# Side-chain changes in a minibinder for a peroxiredoxin

The target was a thioredoxin-dependent peroxiredoxin from Actinomycetes.

Target sequence: MNLTQQLKERADNSAATKSAEDTATLTNSVTEVEKAGIVNNALKVGDTAPDFALADAEGNTVRLSELLEKGPVALAFYRGSWCPYCNIELKALQDMLPEFRAAGATLVAISPQTPDESLSLEEKHNLEFPVLSDGELEAINGFGLLHPVDDRTKAFYEKSGYDLVKSNGATGWQLPLPATYVIAPDRSIRFAFVNADYKLRAEPADVVEAIKAI

Starting binder, the first template: RTEEELDRERRQLESRIENIGDELEYLGVEDPAERARLTAEAGRLKARHARVVVERRRARAERLRREQ

Predicted structure:
Amino acid sequence: MNLTQQLKERADNSAATKSAEDTATLTNSVTEVEKAGIVNNALKVGDTAPDFALADAEGNTVRLSELLEKGPVALAFYRGSWCPYCNIELKALQDMLPEFRAAGATLVAISPQTPDESLSLEEKHNLEFPVLSDGELEAINGFGLLHPVDDRTKAFYEKSGYDLVKSNGATGWQLPLPATYVIAPDRSIRFAFVNADYKLRAEPADVVEAIKAI
Amino acid sequence: RTEEELDRERRQLESRIENIGDELEYLGVEDPAERARLTAEAGRLKARHARVVVERRRARAERLRREQ
Repeated sequence: MNLTQQLKERADNSAATKSAEDTATLTNSVTEVEKAGIVNNALKVGDTAPDFALADAEGNTVRLSELLEKGPVALAFYRGSWCPYCNIELKALQDMLPEFRAAGATLVAISPQTPDESLSLEEKHNLEFPVLSDGELEAINGFGLLHPVDDRTKAFYEKSGYDLVKSNGATGWQLPLPATYVIAPDRSIRFAFVNADYKLRAEPADVVEAIKAI
Repeated sequence: RTEEELDRERRQLESRIENIGDELEYLGVEDPAERARLTAEAGRLKARHARVVVERRRARAERLRREQ
């Protein structure tokens, strides 16, 4: 079962088991992003990726321009370890890591979470690619992915036991739209997947194919 | 316990149950002993969830009766 099918099955199971009120809150969160037109701010194929320098889970600085000296870079922006769709995505990316490497690319994941939270996620899934912390929102803003969480959705997550202030620090209740980019060594964006629906992710095989087409 | 407290517990149990389901279905837990442990924990949480749902229903009905 590929990532797209896994995420659809997970979403269908969630909708079948949650109350109508809770389901409506989560559906409304997507509608609010759509109405705000935030997807229109995201960088697209043909744009130049801004450079960034972010801490990995061990505290080392990772710079996009330095990664690009070694080949293309696949970037996965995700919401956090608290997000079930993000966990499923990162596991699927790890399973495909040999194919990313065979295509000559470095795979990197980015979230607003603290380095401690990024390390915990890395250990949970035995991730062998860099998991970067964007606590100051340098890359998230540079790629045009930032959105605030609406009050109704915030209340739902808090009542469900999630604490994004603890996960993200001062960034709090601001999140990236989940997104996947392929960046060529000249910093041109050759693949972009961005959606207002936080449950959707790029299929890893499609990302690998985009890398091969450079 | 108040209706609000029970509702919060219900949501937290649902989240924990969903997370175990994700471990079993998508996140690559293959060790049979670990799968059995997760399955047993999910069973205990589902039983507790069922009791909380009933208790919350009763608390809501009692509140509405008093407000009449």

All structures and binding changes described here were predicted by a computational model, not measured.

Mutant 1. L27M changed a binder loop leucine that nestled among target Asn87, Ile88, Lys91 and His125. What followed for predicted binding was a large impairment. Methionine kept these contacts except Lys91, and binder Arg11 no longer rested against target Asp22. The patch probably suited leucine's branched shape better than a flexible chain.

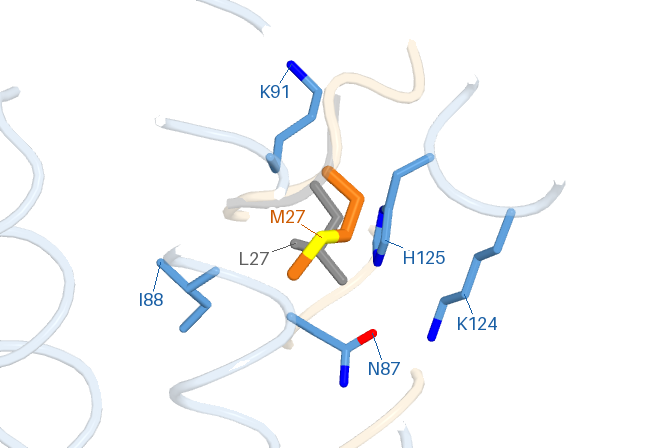
L27M beside target Asn87, Ile88, Lys91 and His125, with the old side chain gray, the new one orange and target residues blue. Only one of the repeated predictions is pictured each time, with dashes for its possible hydrogen bonds; only those that persist from model to model count as bonds in the text.

Mutant 2. G28Y replaced a loop glycine that grazed target Lys91. Given this change, the model expected greatly diminished binding. It could not place the binder confidently, perhaps because the loop needed glycine's small size or backbone freedom.

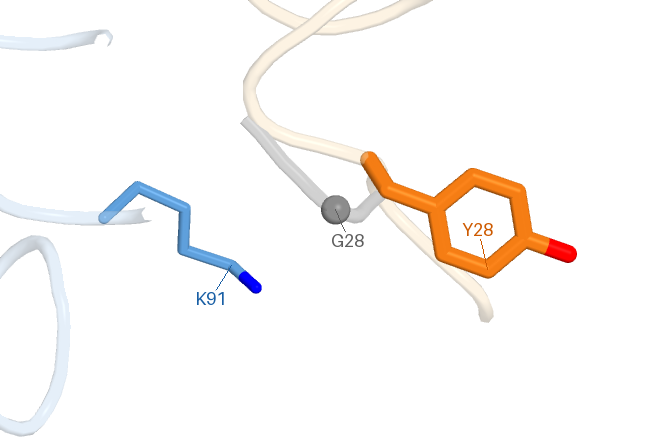
G28Y beside target Lys91.

Mutant 3. E18K reversed the charge of a first-helix glutamate that formed salt bridges with target Arg10 and Lys18. Per the model, binding moved far downward from the template. No reliable pose emerged, plausibly because lysine turned attraction to those basic residues into repulsion.

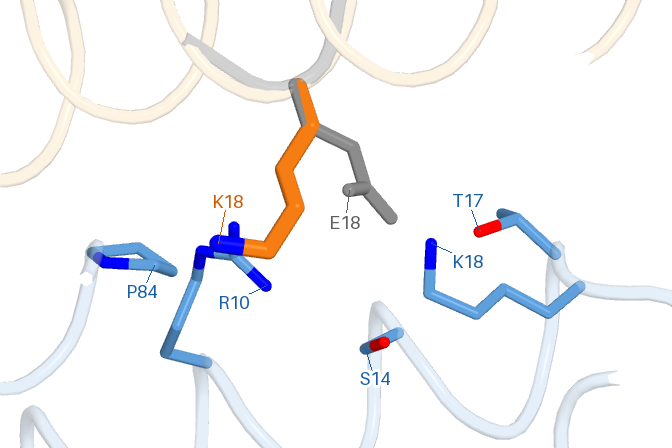
E18K overlaid on the template's pose, near target Arg10, Ser14 and Lys18.

Mutant 4. E23P replaced a first-helix glutamate paired with target Lys124. Under this change, predicted affinity fell steeply, and the binder's placement became uncertain. Proline cannot form the salt bridge and tends to disrupt helices, so either effect could have been responsible.

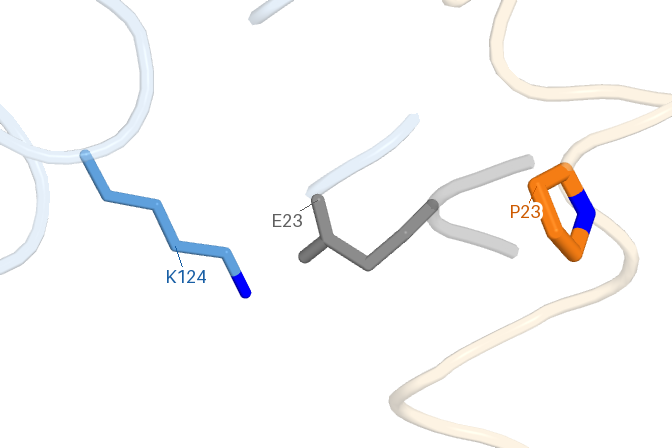
E23P overlaid on the template's pose, near target Lys124.

Mutant 5. D22W/G28W changed the helical aspartate salt-bridged to target Arg10 and the loop glycine near target Lys91. The predicted consequence was severely impaired binding, with no dependable pose. Lost charge pairing and crowding at the loop were both possible causes.

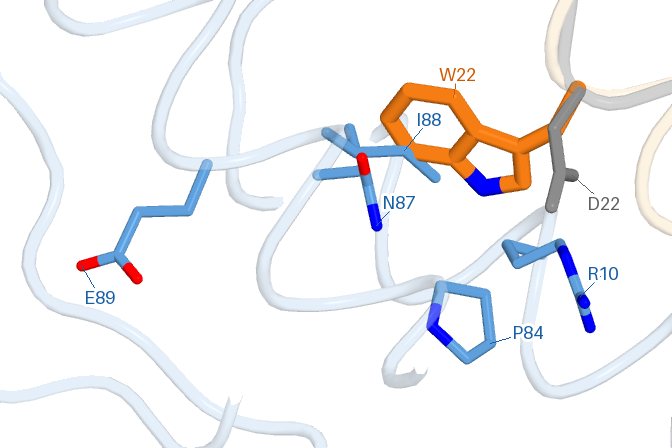
D22W overlaid on the template's pose, near target Arg10, Pro84 and Ile88.

Mutant 6. Y26F/G28K altered the same glycine and binder Tyr26, which ended the first helix, lay against target Gln6, Arg10 and Ile88, and hydrogen-bonded to target Glu9. Given this pair, the model expected much weaker binding. The new contacts were unresolved. Phenylalanine lacks the hydrogen-bonding hydroxyl, and lysine may have been repelled by target Lys91, but neither change was tested alone.

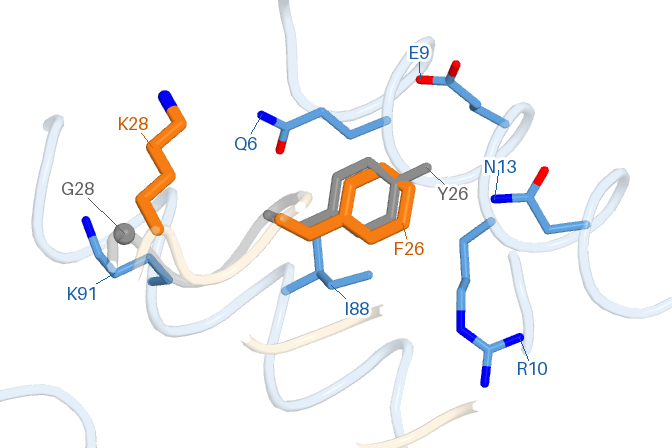
Y26F/G28K with target Gln6, Glu9, Arg10, Ile88 and Lys91.

Mutant 7. D22H/E23G replaced the neighbouring acids that paired with target Arg10 and Lys124, respectively. Relative to the template, modelled binding dropped sharply. No trustworthy arrangement was found. Removing negative charge opposite basic residues probably hurt, and glycine may also have loosened the helix.

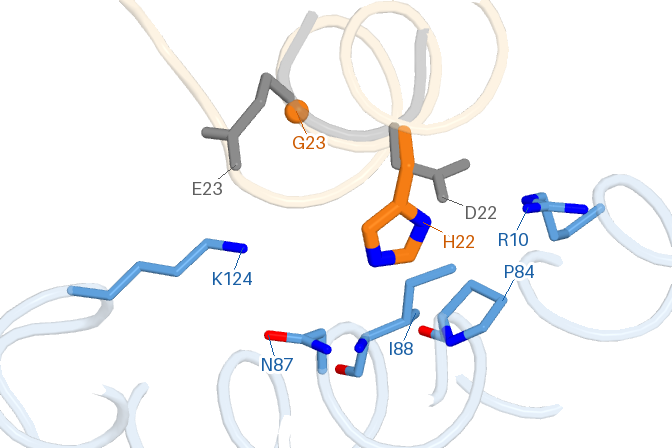
D22H/E23G overlaid on the template's pose, near target Arg10 and Lys124.

Mutant 8. Q12M/L27A changed a first-helix glutamine touching target Ser160 and the leucine in the patch around target Ile88. Under these changes, computed affinity moved far downward. The pose was uncertain. Alanine was probably too short to fill leucine's place, although the methionine could have contributed.

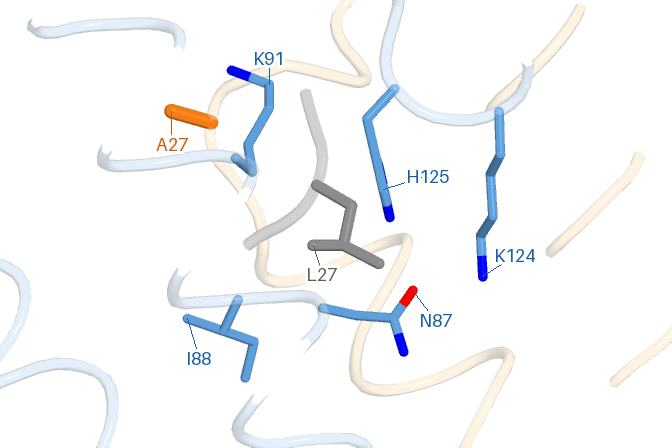
L27A overlaid on the template's pose, near target Asn87, Ile88, Lys91 and His125.

Mutant 9. R11A shortened a first-helix arginine that contacted target Asp22, Phe156 and Lys159, forming a salt bridge with the aspartate but holding its positive charge near the lysine. What followed was a large predicted enhancement of binding. Ala11 still touched target Lys159, which gained a salt bridge from binder Asp7 and a hydrogen bond to its backbone from binder Gln12. Relief of crowding and repulsion apparently outweighed the lost contacts, even though binder Arg10 now lay near that lysine. This mutant became the template.

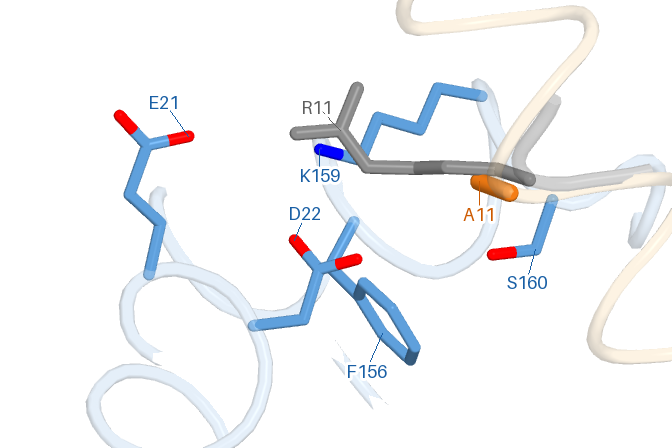
R11A with target Asp22, Phe156 and Lys159.

Mutant 10. D22G/Y26I replaced the aspartate and tyrosine that both leaned on target Arg10. Given these changes, the model expected binding far below the new template's. It settled on no clear pose. Loss of the salt bridge, the aromatic ring or helix stability could each have mattered.

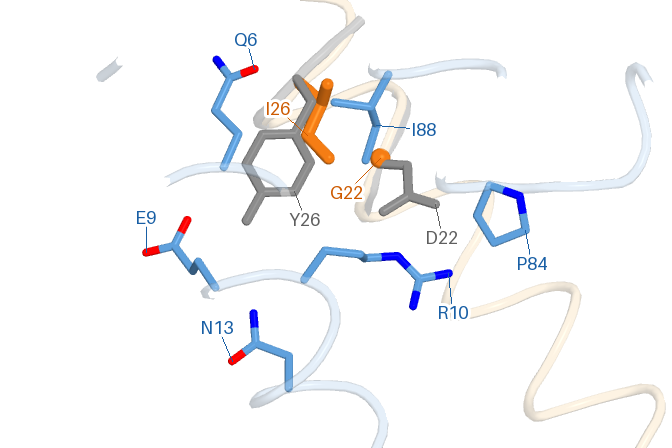
D22G/Y26I overlaid on the template's pose, near target Glu9, Arg10 and Ile88.

Mutant 11. E25K/R57D reversed charges in the first and second helices, at positions with no steady target contact. Per the model, binding moved upward. Lys25 only brushed target Glu9 and Asn13, Asp57 made no lasting contact, and binder Glu18 came to rest against target Ser14. A positive charge near target Glu9 may have helped, but the contacts did not clearly explain the gain or assign it to either change. Both were carried into the template.

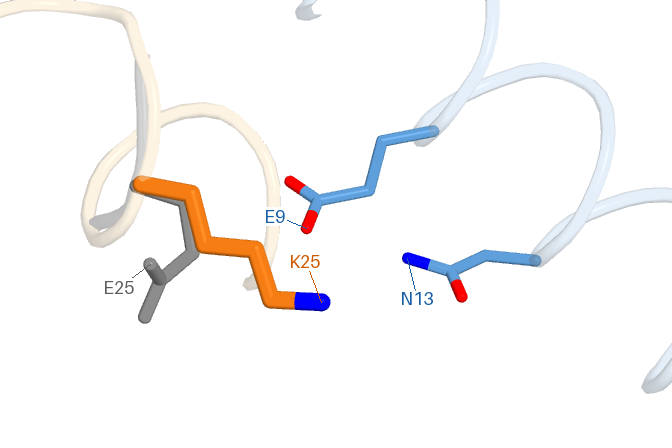
E25K beside target Glu9 and Asn13.

Mutant 12. D7Y/Q12N replaced the aspartate paired with target Lys159 and the glutamine that bonded to that lysine's backbone and touched target Ser160 and Gly161. Under this pair, predicted affinity declined. Tyr7 lay against target Asp22 and Lys159 and hydrogen-bonded to the aspartate, while the shorter Asn12 scarcely reached target Ser160. The new contacts seemingly did not repay the lost salt bridge and backbone bond.

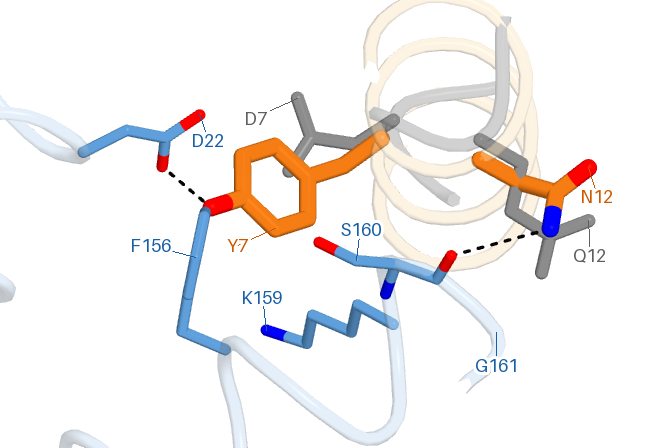
D7Y/Q12N with target Asp22, Lys159, Ser160 and Gly161.

Mutant 13. Y26V changed only the tyrosine that met target Gln6, Glu9, Arg10 and Ile88. A large impairment of predicted binding followed, and the binder could not be positioned reliably. Valine probably lacked the reach to cover this surface, and its side chain could offer target Glu9 no hydrogen bond.

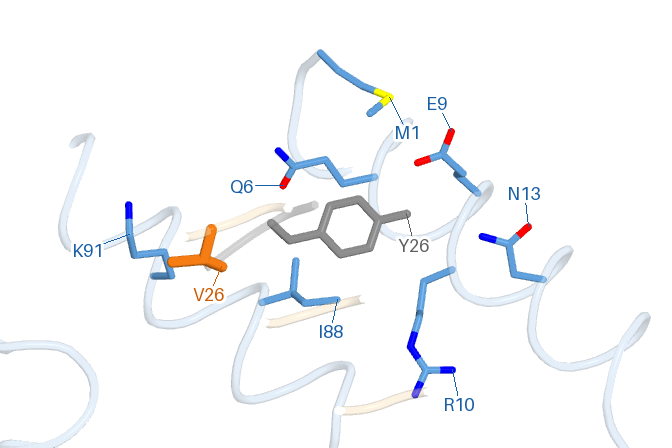
Y26V overlaid on the template's pose, near target Gln6, Glu9, Arg10 and Ile88.

Mutant 14. R8E/Y26M changed a first-helix arginine lying against target Lys159, along with the same tyrosine. Given both changes, the model expected greatly reduced binding. The pose remained unresolved. Methionine was plausibly a poor substitute for the ring and hydroxyl, though the effect of R8E could not be separated.

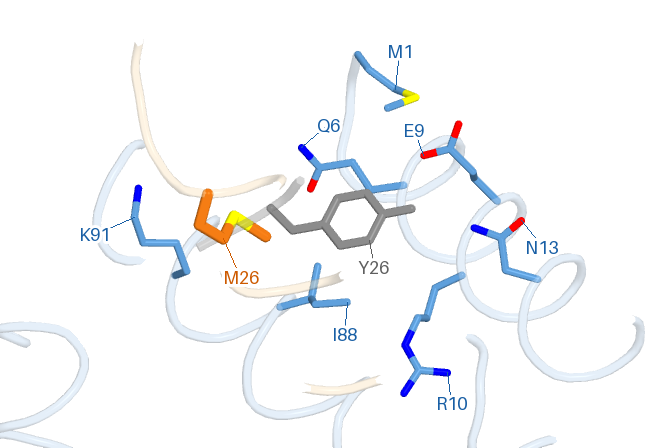
Y26M overlaid on the template's pose, near target Gln6, Glu9, Arg10 and Ile88.

Mutant 15. R10K/E23R altered binder Arg10, salt-bridged to target Asp22 and close to target Lys159, and binder Glu23, paired with target Lys124. Modelled binding moved far below the template's, without a dependable pose. The charge reversal facing target Lys124 was the likelier cause on chemical grounds, but it was not isolated.

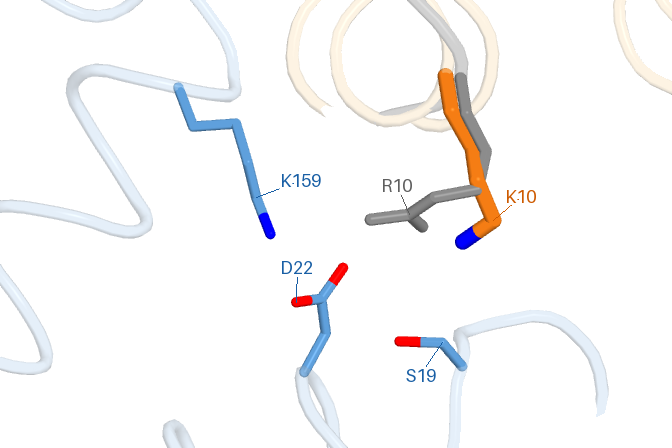
R10K overlaid on the template's pose, near target Ser19, Asp22 and Lys159.

Mutant 16. E14N/Y26E replaced a first-helix glutamate near the like-charged target Asp22 and the tyrosine bonded to target Glu9. Under these changes, computed affinity fell sharply. No convincing placement emerged. Losing the ring and putting an acid near target Glu9 may have overwhelmed any relief at position 14.

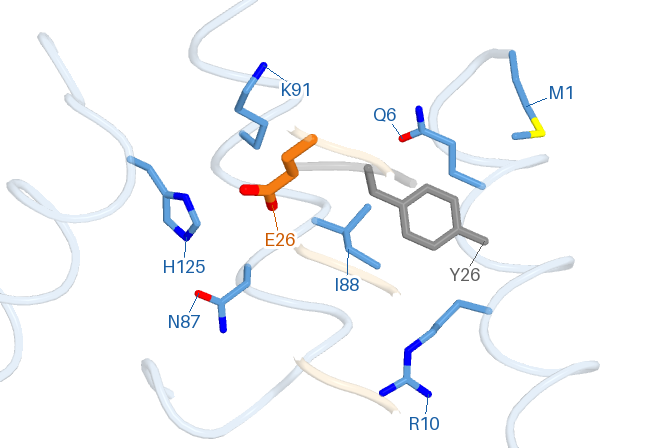
Y26E overlaid on the template's pose, near target Gln6, Arg10 and Ile88.

Mutant 17. Q12F/E14R changed the glutamine contacting target Lys159, Ser160 and Gly161, and the glutamate near target Asp22. What followed for predicted binding was essentially no net effect. Phe12 rested on target Gly161 and Arg14 on target Thr17, while binder Glu18 lost its hydrogen bond and packing with target Ser14. New contacts and reduced repulsion may have balanced the lost hydrogen bonds. The template was kept.

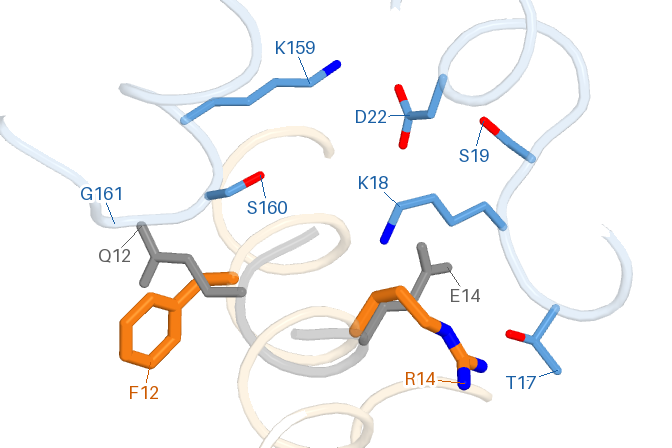
Q12F/E14R with target Thr17, Asp22, Lys159 and Gly161.

The best design overall was mutant 11, carrying R11A/E25K/R57D, with a confidently modelled interface and predicted binding far better than the start's.

Final sequence: RTEEELDRERAQLESRIENIGDELKYLGVEDPAERARLTAEAGRLKARHARVVVERDRARAERLRREQ

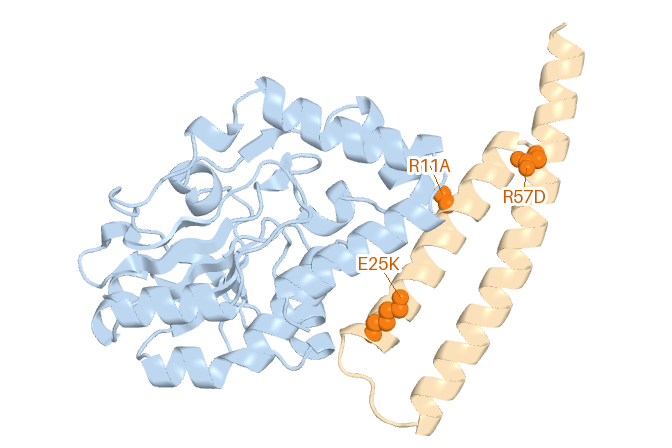
The final complex, with the target pale blue, the binder pale orange and side chains that differ from the start as orange spheres.

For this target, the predictions favored an interface carried by the binder's first helix and the following loop. They preferred tyrosine at 26, covering target Gln6, Arg10 and Ile88 while bonding to Glu9, then branched leucine at 27 and glycine at 28. They also favored acids at binder positions 18, 22 and 23, facing target Arg10, Lys18 and Lys124, although position 22 was never changed alone.

Around target Lys159, the model preferred a small, neutral residue at binder position 11, supported by Asp7 and Gln12, while binder Arg10 paired with target Asp22. Positions 12 and 14 tolerated phenylalanine and arginine together, and binder Lys25 and Asp57 were favored as a pair. The predictions argued against bulk at 28, proline at 23, replacing Tyr26 or Leu27, and positive side chains facing the target's basic residues, particularly at binder positions 11 and 18.